# Design review: a minibinder for a Mut7-C RNAse domain-containing protein

The target was a Mut7-C RNAse domain-containing protein from a Deltaproteobacteria bacterium.

Target sequence: MKFVCDVMLGKLAKYLRLLGLDAVYLKNSAQLKDISGSKESWVFVTRRTNATGAPASIVVRSELARRQVTELKPILRPLIDPSQVLNRCIECNVPLEDVERGEVEHRVPEFVFHHYKRFRKCASCNRIYWEGSHARHMTGLLKELLD

Starting binder sequence: NMSKEERKKKVKKELKKAKILLKEAKKVLKEIKKNKKDKEKLEELEQKFGALNVLTAHFLEKARKYAGDDKKLLKKIEKVQKKLQKVNDKYLQ

Backbone model:
């Protein structure tokens, strides 16, 4: 199941990824044709009220990504799985993998390595993720918007 | 081999998502019927109704995958599927 986010909705796509949702960002609207042949279910999210031509579309009106999350609340709220929050790379849109602490010892700052016990990585870009104060703050704000 | 209790839990979670999304689809259907003369708003509402159909069907399919051959769980899923069918039948009137 994918959310396909139209042009200008890049920040919304990243917020959806933080919540653990599969969110594809289109850099141009023509890329929608590339997805329409997919066997996986998808829903199009756009700001264009008269734009073509996805019969399964949701229009968001605000320019502000936080307000766009609020507009989507009736749809997003039932989809949030607490176990999937912070489990997707915000840049690559792929699920994160658990990684042993020994593997990351020299790949993160020394103080991060000693303070945190659980690390994950993106197999696509190799970025290391951990649940720091900023990540907890951002996911907390998104959960409040959907409450 | 997933336990019967684990299977039941997973089916219940996915079915709950489907039921909530179906309720939203019913709300949008009411708005569609109120706005038949406003062509631009009607088109937006019909696309949203389509999105809610896709989402509801997705979680019903996930529930079926977890249910496997459990006839009792499949019967619960079929009950929700029939409710979705009734909503879509009303839309086509």
């Amino acid at each position: 199941m994918k959310f396909v986010c139209d042009v200008m909705l890049g920040k919304l796509a990243k917020y959806l990824r933080l919540l653990g949702l599969d969110a594809v960002y289109l850099k141009n609207s023509a890329q929608l044709k590339d997805i329409s042949g997919s066997k996986e279910s998808w829903v199009f999210v756009t700001r264009r009220t008269n734009a073509t031509g996805a019969p399964a579309s949701i229009v968001v009106r605000s320019e502000l990504a936080r307000r766009q999350v609020t507009e989507l609340k009736p749809i997003l709220r039932p989809l949030i799985d607490p176990s999937q929050v912070l489990n997707r790379c915000i840049e690559c849109n792929v699920p994160l993998e658990d990684v042993e602490r020994g593997e990351v010892e020299h790949r993160v700052p020394e103080f991060v390595f000693h303070h945190y016990k659980r690390f994950r990585k993106c197999a696509s870009c190799n970025r290391i993720y951990w649940e720091g104060s900023h990540a907890r703050h951002m996911t907390g704000l998104l959960k409040e918007l959907l409450d | 081999n997933m336990s019967k209790e684990e299977r039941k839990k997973k089916v219940k979670k996915e079915l709950k998502k489907a039921k909530i999304l179906l309720k939203e689809a019913k709300k949008v259907l009411k708005e569609i019927k109120k706005n038949k003369k406003d062509k631009e708003k009607l088109e937006e509402l019909e696309q949203k109704f389509g999105a809610l159909n896709v989402l509801t069907a997705h979680f019903l399919e996930k529930a079926r995958k977890y249910a496997g051959d459990d006839k009792k769980l499949l019967k619960k899923i079929e009950k929700v599927q029939k409710k979705l069918q009734k909503v879509n039948d009303k839309y086509l009137q």

Every structure and effect on binding described here was computed, not measured in an experiment.

Variant 1. Isoleucine in place of the binder's Leu21 (first helix), with tyrosine for Leu52 and methionine for Val54 (second helix), was predicted to destabilize the complex. Ile21 kept the target's Pro78 but lost Leu79, while Tyr52 lay against Ile75 as leucine had. The longer Met54 left the target's Val43 for Ser41 and Trp42. Giving up these hydrophobic contacts may have caused the loss.

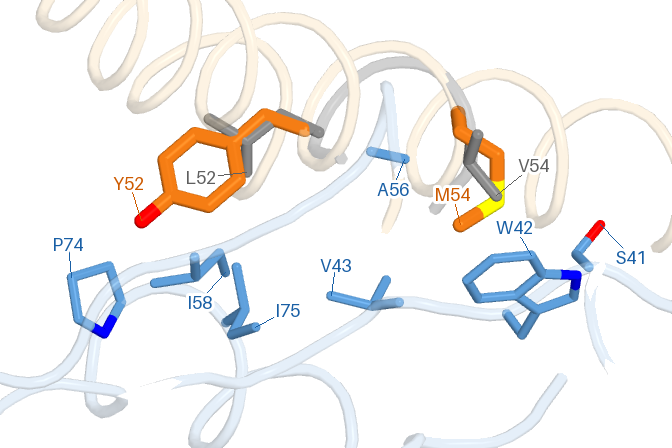
Methionine for Val54 and tyrosine for Leu52 near target Ser41, Trp42, Val43 and Ile75, with old side chains gray, new ones orange and target residues blue. Dashes in these pictures mark polar contacts in a single prediction; the description keeps to bonds found in a majority of the models.

Variant 2. Isoleucine in place of Leu21 and phenylalanine in place of Leu55, in the second helix, gave a large predicted loss. Ile21 again let go of the target's Leu79. Phe55 retained leucine's contacts with target Met1 and Val43 and added Phe3, Ile75 and Leu79. Wider contact thus brought no net benefit, perhaps because the rigid ring fitted this hydrophobic patch poorly.

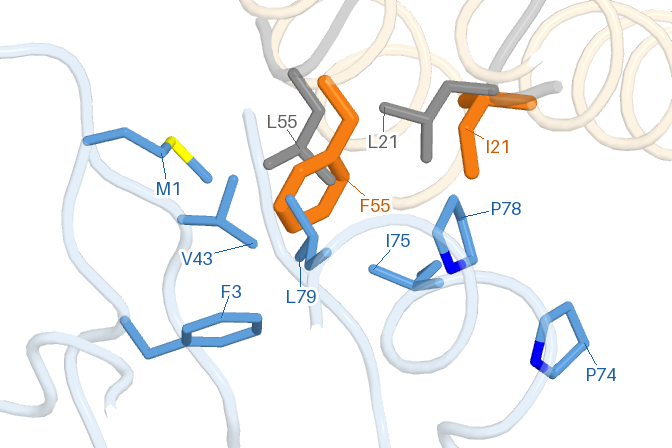
Phenylalanine for Leu55 and isoleucine for Leu21, with target Met1, Phe3, Val43, Ile75, Pro78 and Leu79.

Variant 3. With alanine in place of Leu21 and asparagine in place of Glu24, both in the first helix, the binder was far less likely to bind, by the model. It could not be placed reliably on the target. In the parent, Leu21 had covered target Pro78 and Leu79, and Glu24 had rested against Pro74. Shortening both side chains probably removed much of this helix's nonpolar contact.

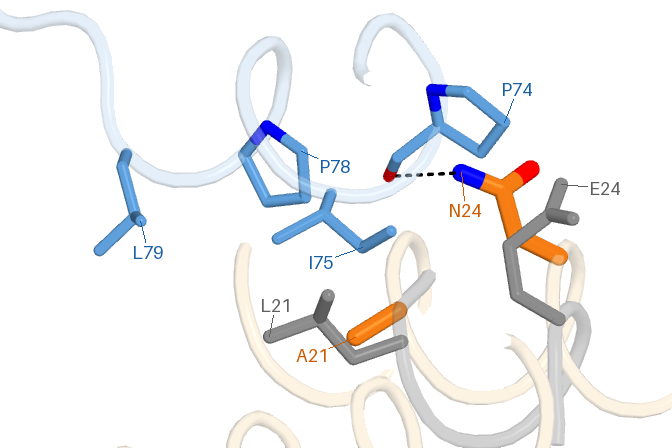
Alanine for Leu21 and asparagine for Glu24, with target Pro74, Ile75, Pro78 and Leu79.

Variant 4. Valine in place of Glu24, with tyrosines in place of Val54 and His58 in the second helix, came out far behind in the prediction. Val24 still met the target's Pro74. Tyr54 hydrogen-bonded to target Ser41, and Tyr58 to the backbone of Met1. Farther along the helix, however, binder Glu44 lost target Val59, and binder Gln47 lost both Pro55 and its backbone hydrogen bond with Ser57. The bulky rings may have gained their bonds by disturbing the helix's seating.

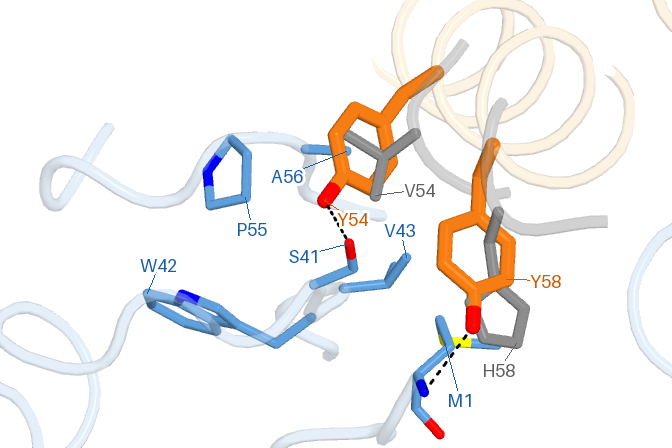
Tyrosines for Val54 and His58, with target Met1, Ser41, Val43, Pro55 and Ala56.

Variant 5. Asparagine in place of Lys48, in the second helix, together with tyrosine in place of Leu55, was expected to hurt badly. No dependable binding arrangement emerged. Lys48 had bonded to the target's Ser57 through its backbone, which asparagine could in principle also do. That made Tyr55 the likelier cause, since it brought a large ring and a hydroxyl to the nonpolar surface of target Met1 and Val43.

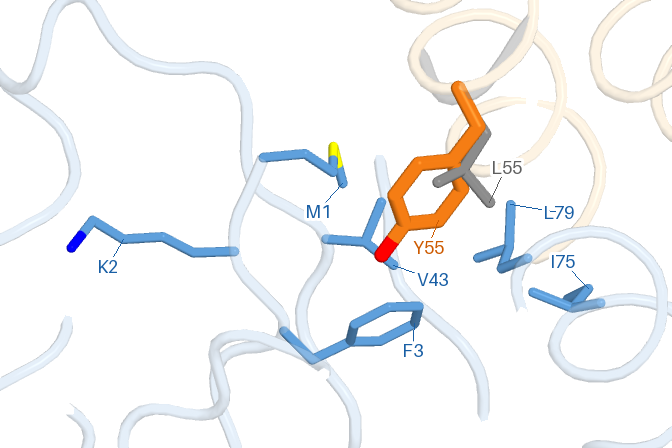
Tyrosine for Leu55, laid onto the parent's pose, with target Met1, Phe3, Val43, Ile75 and Leu79.

Variant 6. Glutamine in place of Lys17 and alanine in place of Leu21 (first helix), plus leucine in place of Glu44 (second helix), produced a predicted loss. Gln17 hydrogen-bonded to the backbone of target Pro78, which lysine had only grazed, but Ala21 no longer reached Leu79. Leu44 touched target Val59 and Arg61 without glutamate's salt bridge to the latter. The binder shifted, and its Gln47 and Lys48 lost their backbone bonds with Ser57. New salt bridges, from binder Glu24 to Arg77 and binder Glu40 to Arg61, apparently did not compensate, and binder Lys27 now sat near the like-charged Arg77.

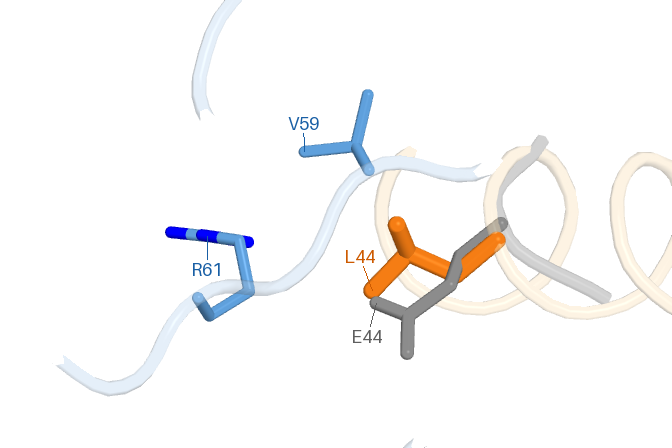
Leucine for Glu44 beside target Val59 and Arg61, with the old binder laid onto the new pose.

Variant 7. Threonine in place of Glu24 and lysine in place of Leu55 were predicted to destabilize the complex severely. The model left the binder's position uncertain. Lysine would have put a charge against the target's hydrophobic Met1 and Val43, a plausible penalty, while the short threonine may have offered Pro74 less surface.

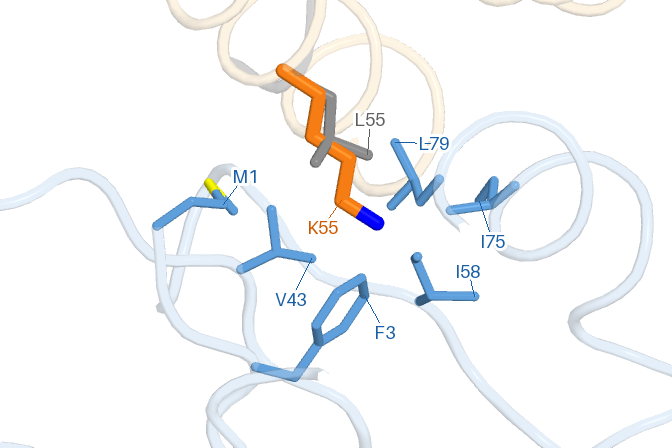
Lysine for Leu55, laid onto the parent's pose, with target Met1, Val43, Ile58, Ile75 and Leu79.

Variant 8. Aspartate in place of Glu24 and arginine in place of Glu46, in the second helix, fell well behind in the prediction. Residue 46 only brushed the target's Pro55 before and after. Aspartate kept glutamate's charge but, being a carbon shorter, nearly lost contact with target Pro74. This suggested that reach mattered at position 24, although so small a contact change did not fully explain the loss.

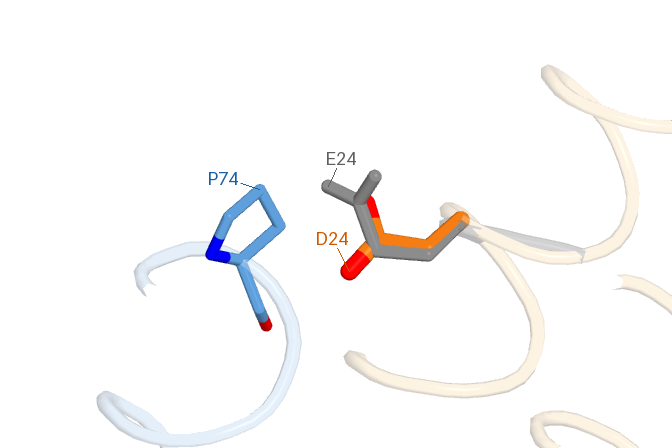
Aspartate for Glu24 beside target Pro74.

Variant 9. Alanine in place of Gly50, in the second helix, and asparagine in place of Leu55 made binding much less likely, by the model, which settled on no trustworthy placement. Gly50 had only skimmed target Pro55 and Ala56, whereas Leu55 had lain against Met1 and Val43. A polar amide would probably have been a poor substitute on that greasy surface.

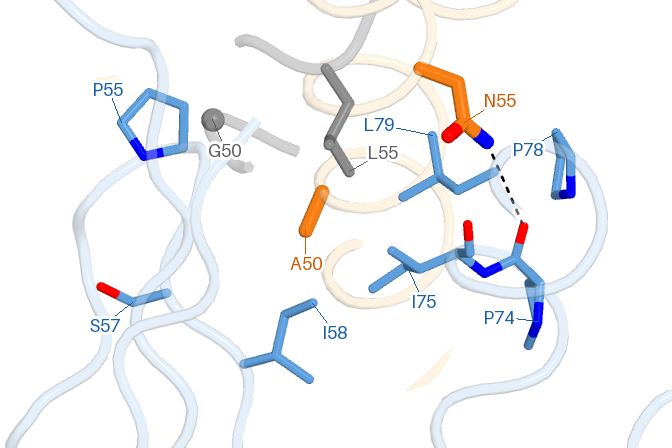
Asparagine for Leu55 and alanine for Gly50, with target Pro55, Ser57, Ile58, Ile75 and Leu79.

Variant 10. Alanine in place of Gly50 and glycine in place of Ala63, also in the second helix, came out ahead in the prediction. The new methyl group at position 50 settled against the target's Ala56, while residue 63 had no lasting target contact in either form. Ala50 was the likelier contributor, filling a small gap with a helix-favoring residue, which also pointed to Asn55 as the problem in variant 9. Both mutations were carried forward in the new parent.

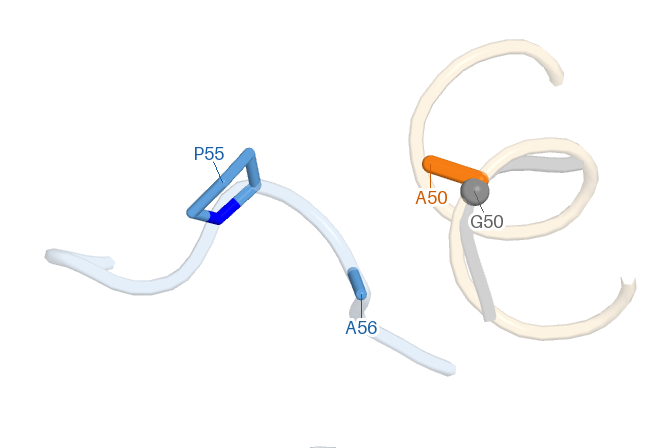
Alanine for Gly50 beside target Pro55 and Ala56.

Variant 11. Glycine in place of Glu40 and serine in place of His58, both in the second helix, were expected to hurt. Gly40 gave up a marginal contact with the target's Thr49. Ser58 still met target Met1 but not Ser41, which histidine had reached in this parent. Either the smaller side chain or glycine's tendency to loosen a helix could have been responsible.

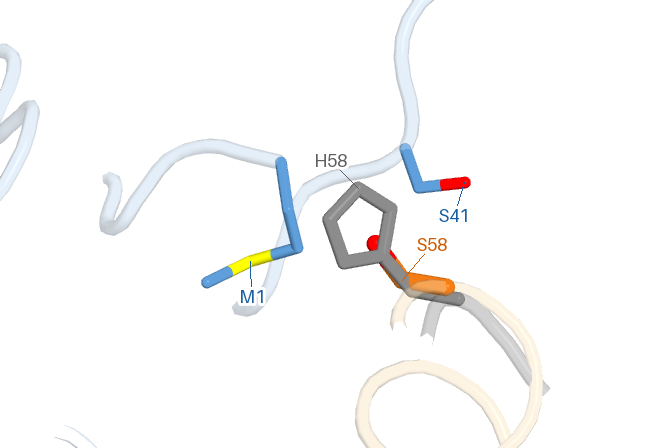
Serine for His58, with target Met1 and Ser41.

Variant 12. Tyrosine in place of Glu24, with isoleucines in place of Leu55 and its neighbor Thr56, was predicted to stabilize the complex. Tyr24 extended glutamate's contact with target Pro74 to Ile75, which binder Leu21 now also touched. Ile55 preserved the contacts with target Met1 and Val43, and residue 56 stayed off the interface. An aromatic ring covering the nonpolar face of the target's helix was a plausible source of the gain, but no variant separated the mutations. All three were carried forward in the new parent.

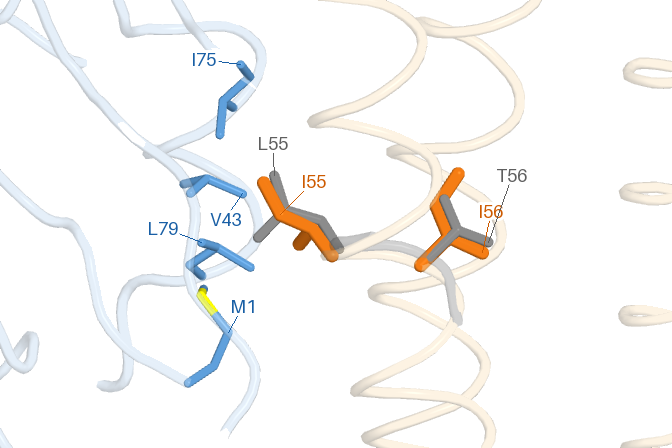
Isoleucines for Leu55 and Thr56, with target Met1, Val43, Ile75 and Leu79.

Variant 13. Serine in place of Glu44 and leucine in place of Lys48 left predicted binding about level, and the parent was retained. Ser44 stayed against the target's Val59 and exchanged the salt bridge with Arg61 for a hydrogen bond. Leu48 kept the backbone bond with target Ser57 and added contact with Ile58. Either both changes were tolerated or the added packing offset a weaker polar interaction.

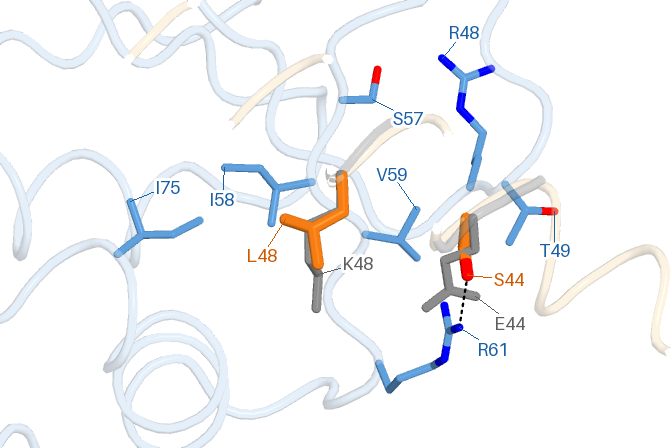
Serine for Glu44 and leucine for Lys48, with target Ser57, Ile58, Val59 and Arg61.

Variant 14. Lysine in place of Glu40 and valine in place of Ala50 made no appreciable difference to the prediction, so neither was kept. Lys40 only grazed the target's Thr49. Val50 reached target Pro55 as well as Ala56, suggesting that this loop had room for a slightly larger nonpolar group but offered little reward for it.

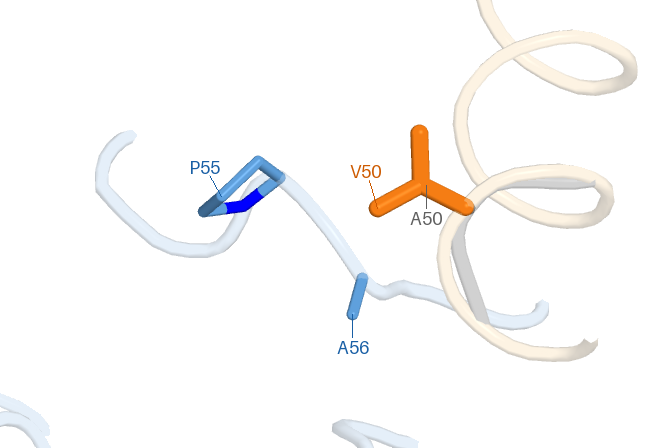
Valine for Ala50 beside target Pro55 and Ala56.

Variant 15. Proline in place of Lys13 and methionine in place of Lys17 (first helix), with arginine in place of Ala50, amounted to a predicted loss. Pro13 gave up a salt bridge with the target's Asp81, while Met17 gained packing against Pro78 and Leu79. Arg50 hydrogen-bonded to the backbone of target Pro55, but binder Gln47 lost its contact with that residue. Crowding by arginine, a helix distorted by proline or the missing bridge may have outweighed the additions.

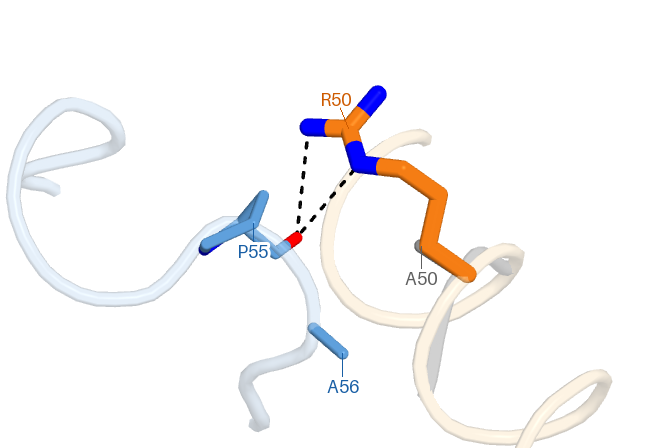
Arginine for Ala50 beside target Pro55 and Ala56.

Variant 16. Threonine in place of Lys13, proline in place of Ile20 and isoleucine in place of Leu21, all in the first helix, finished roughly even with the parent in the prediction and were not kept. Pro20 still met the target's Pro78, and Ile21 matched leucine's contacts with Ile75 and Pro78. Thr13 lost the bridge to target Asp81, while binder Lys17 gained contact with Leu79. The bridge therefore seemed dispensable here, and Ile21 appeared tolerable in a parent whose Leu21 no longer relied on Leu79.

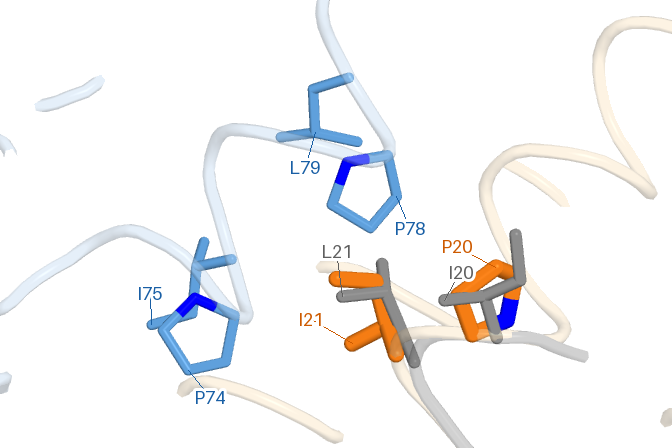
Isoleucine for Leu21 and proline for Ile20, with target Pro74, Ile75, Pro78 and Leu79.

The best design overall was variant 12, carrying Tyr24, Ala50, Ile55, Ile56 and Gly63. It came out far ahead of the starting binder in the prediction, with a confidently modelled interface.

Final binder sequence: NMSKEERKKKVKKELKKAKILLKYAKKVLKEIKKNKKDKEKLEELEQKFAALNVIIAHFLEKGRKYAGDDKKLLKKIEKVQKKLQKVNDKYLQ

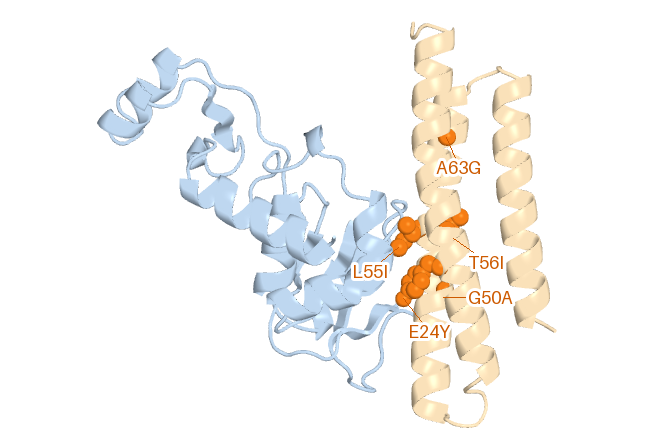
The whole final complex, with the target pale blue, the binder pale orange and side chains that differ from the start as orange spheres.

The predictions favored a largely hydrophobic interface built from both helices. On the binder's first helix, Ile20, Leu21 and Tyr24 covered the target's Pro74, Ile75 and Pro78. Position 21 did best with a sizable aliphatic side chain and position 24 with a long or aromatic one. Every variant with alanine at 21, or with asparagine, aspartate, threonine or valine at 24, fell behind.

On the second helix, the predictions favored leucine or isoleucine at position 55 against target Met1 and Val43. Aromatic, polar or charged residues there always accompanied large predicted losses, though none was tested alone. Position 50 suited a small nonpolar residue beside target Ala56. Binder Ala51, Leu52, Val54, His58 and Phe59 completed the packing, and no variant replacing 52, 54 or 58 came out ahead.

Among polar contacts, the backbone hydrogen bonds from binder Gln47 and Lys48 to target Ser57 appeared worth preserving, whereas the salt bridges to target Arg61 and Asp81 could each be lost without a net predicted cost. The model gave no support to long or bulky side chains that added hydrogen bonds while existing contacts slipped away.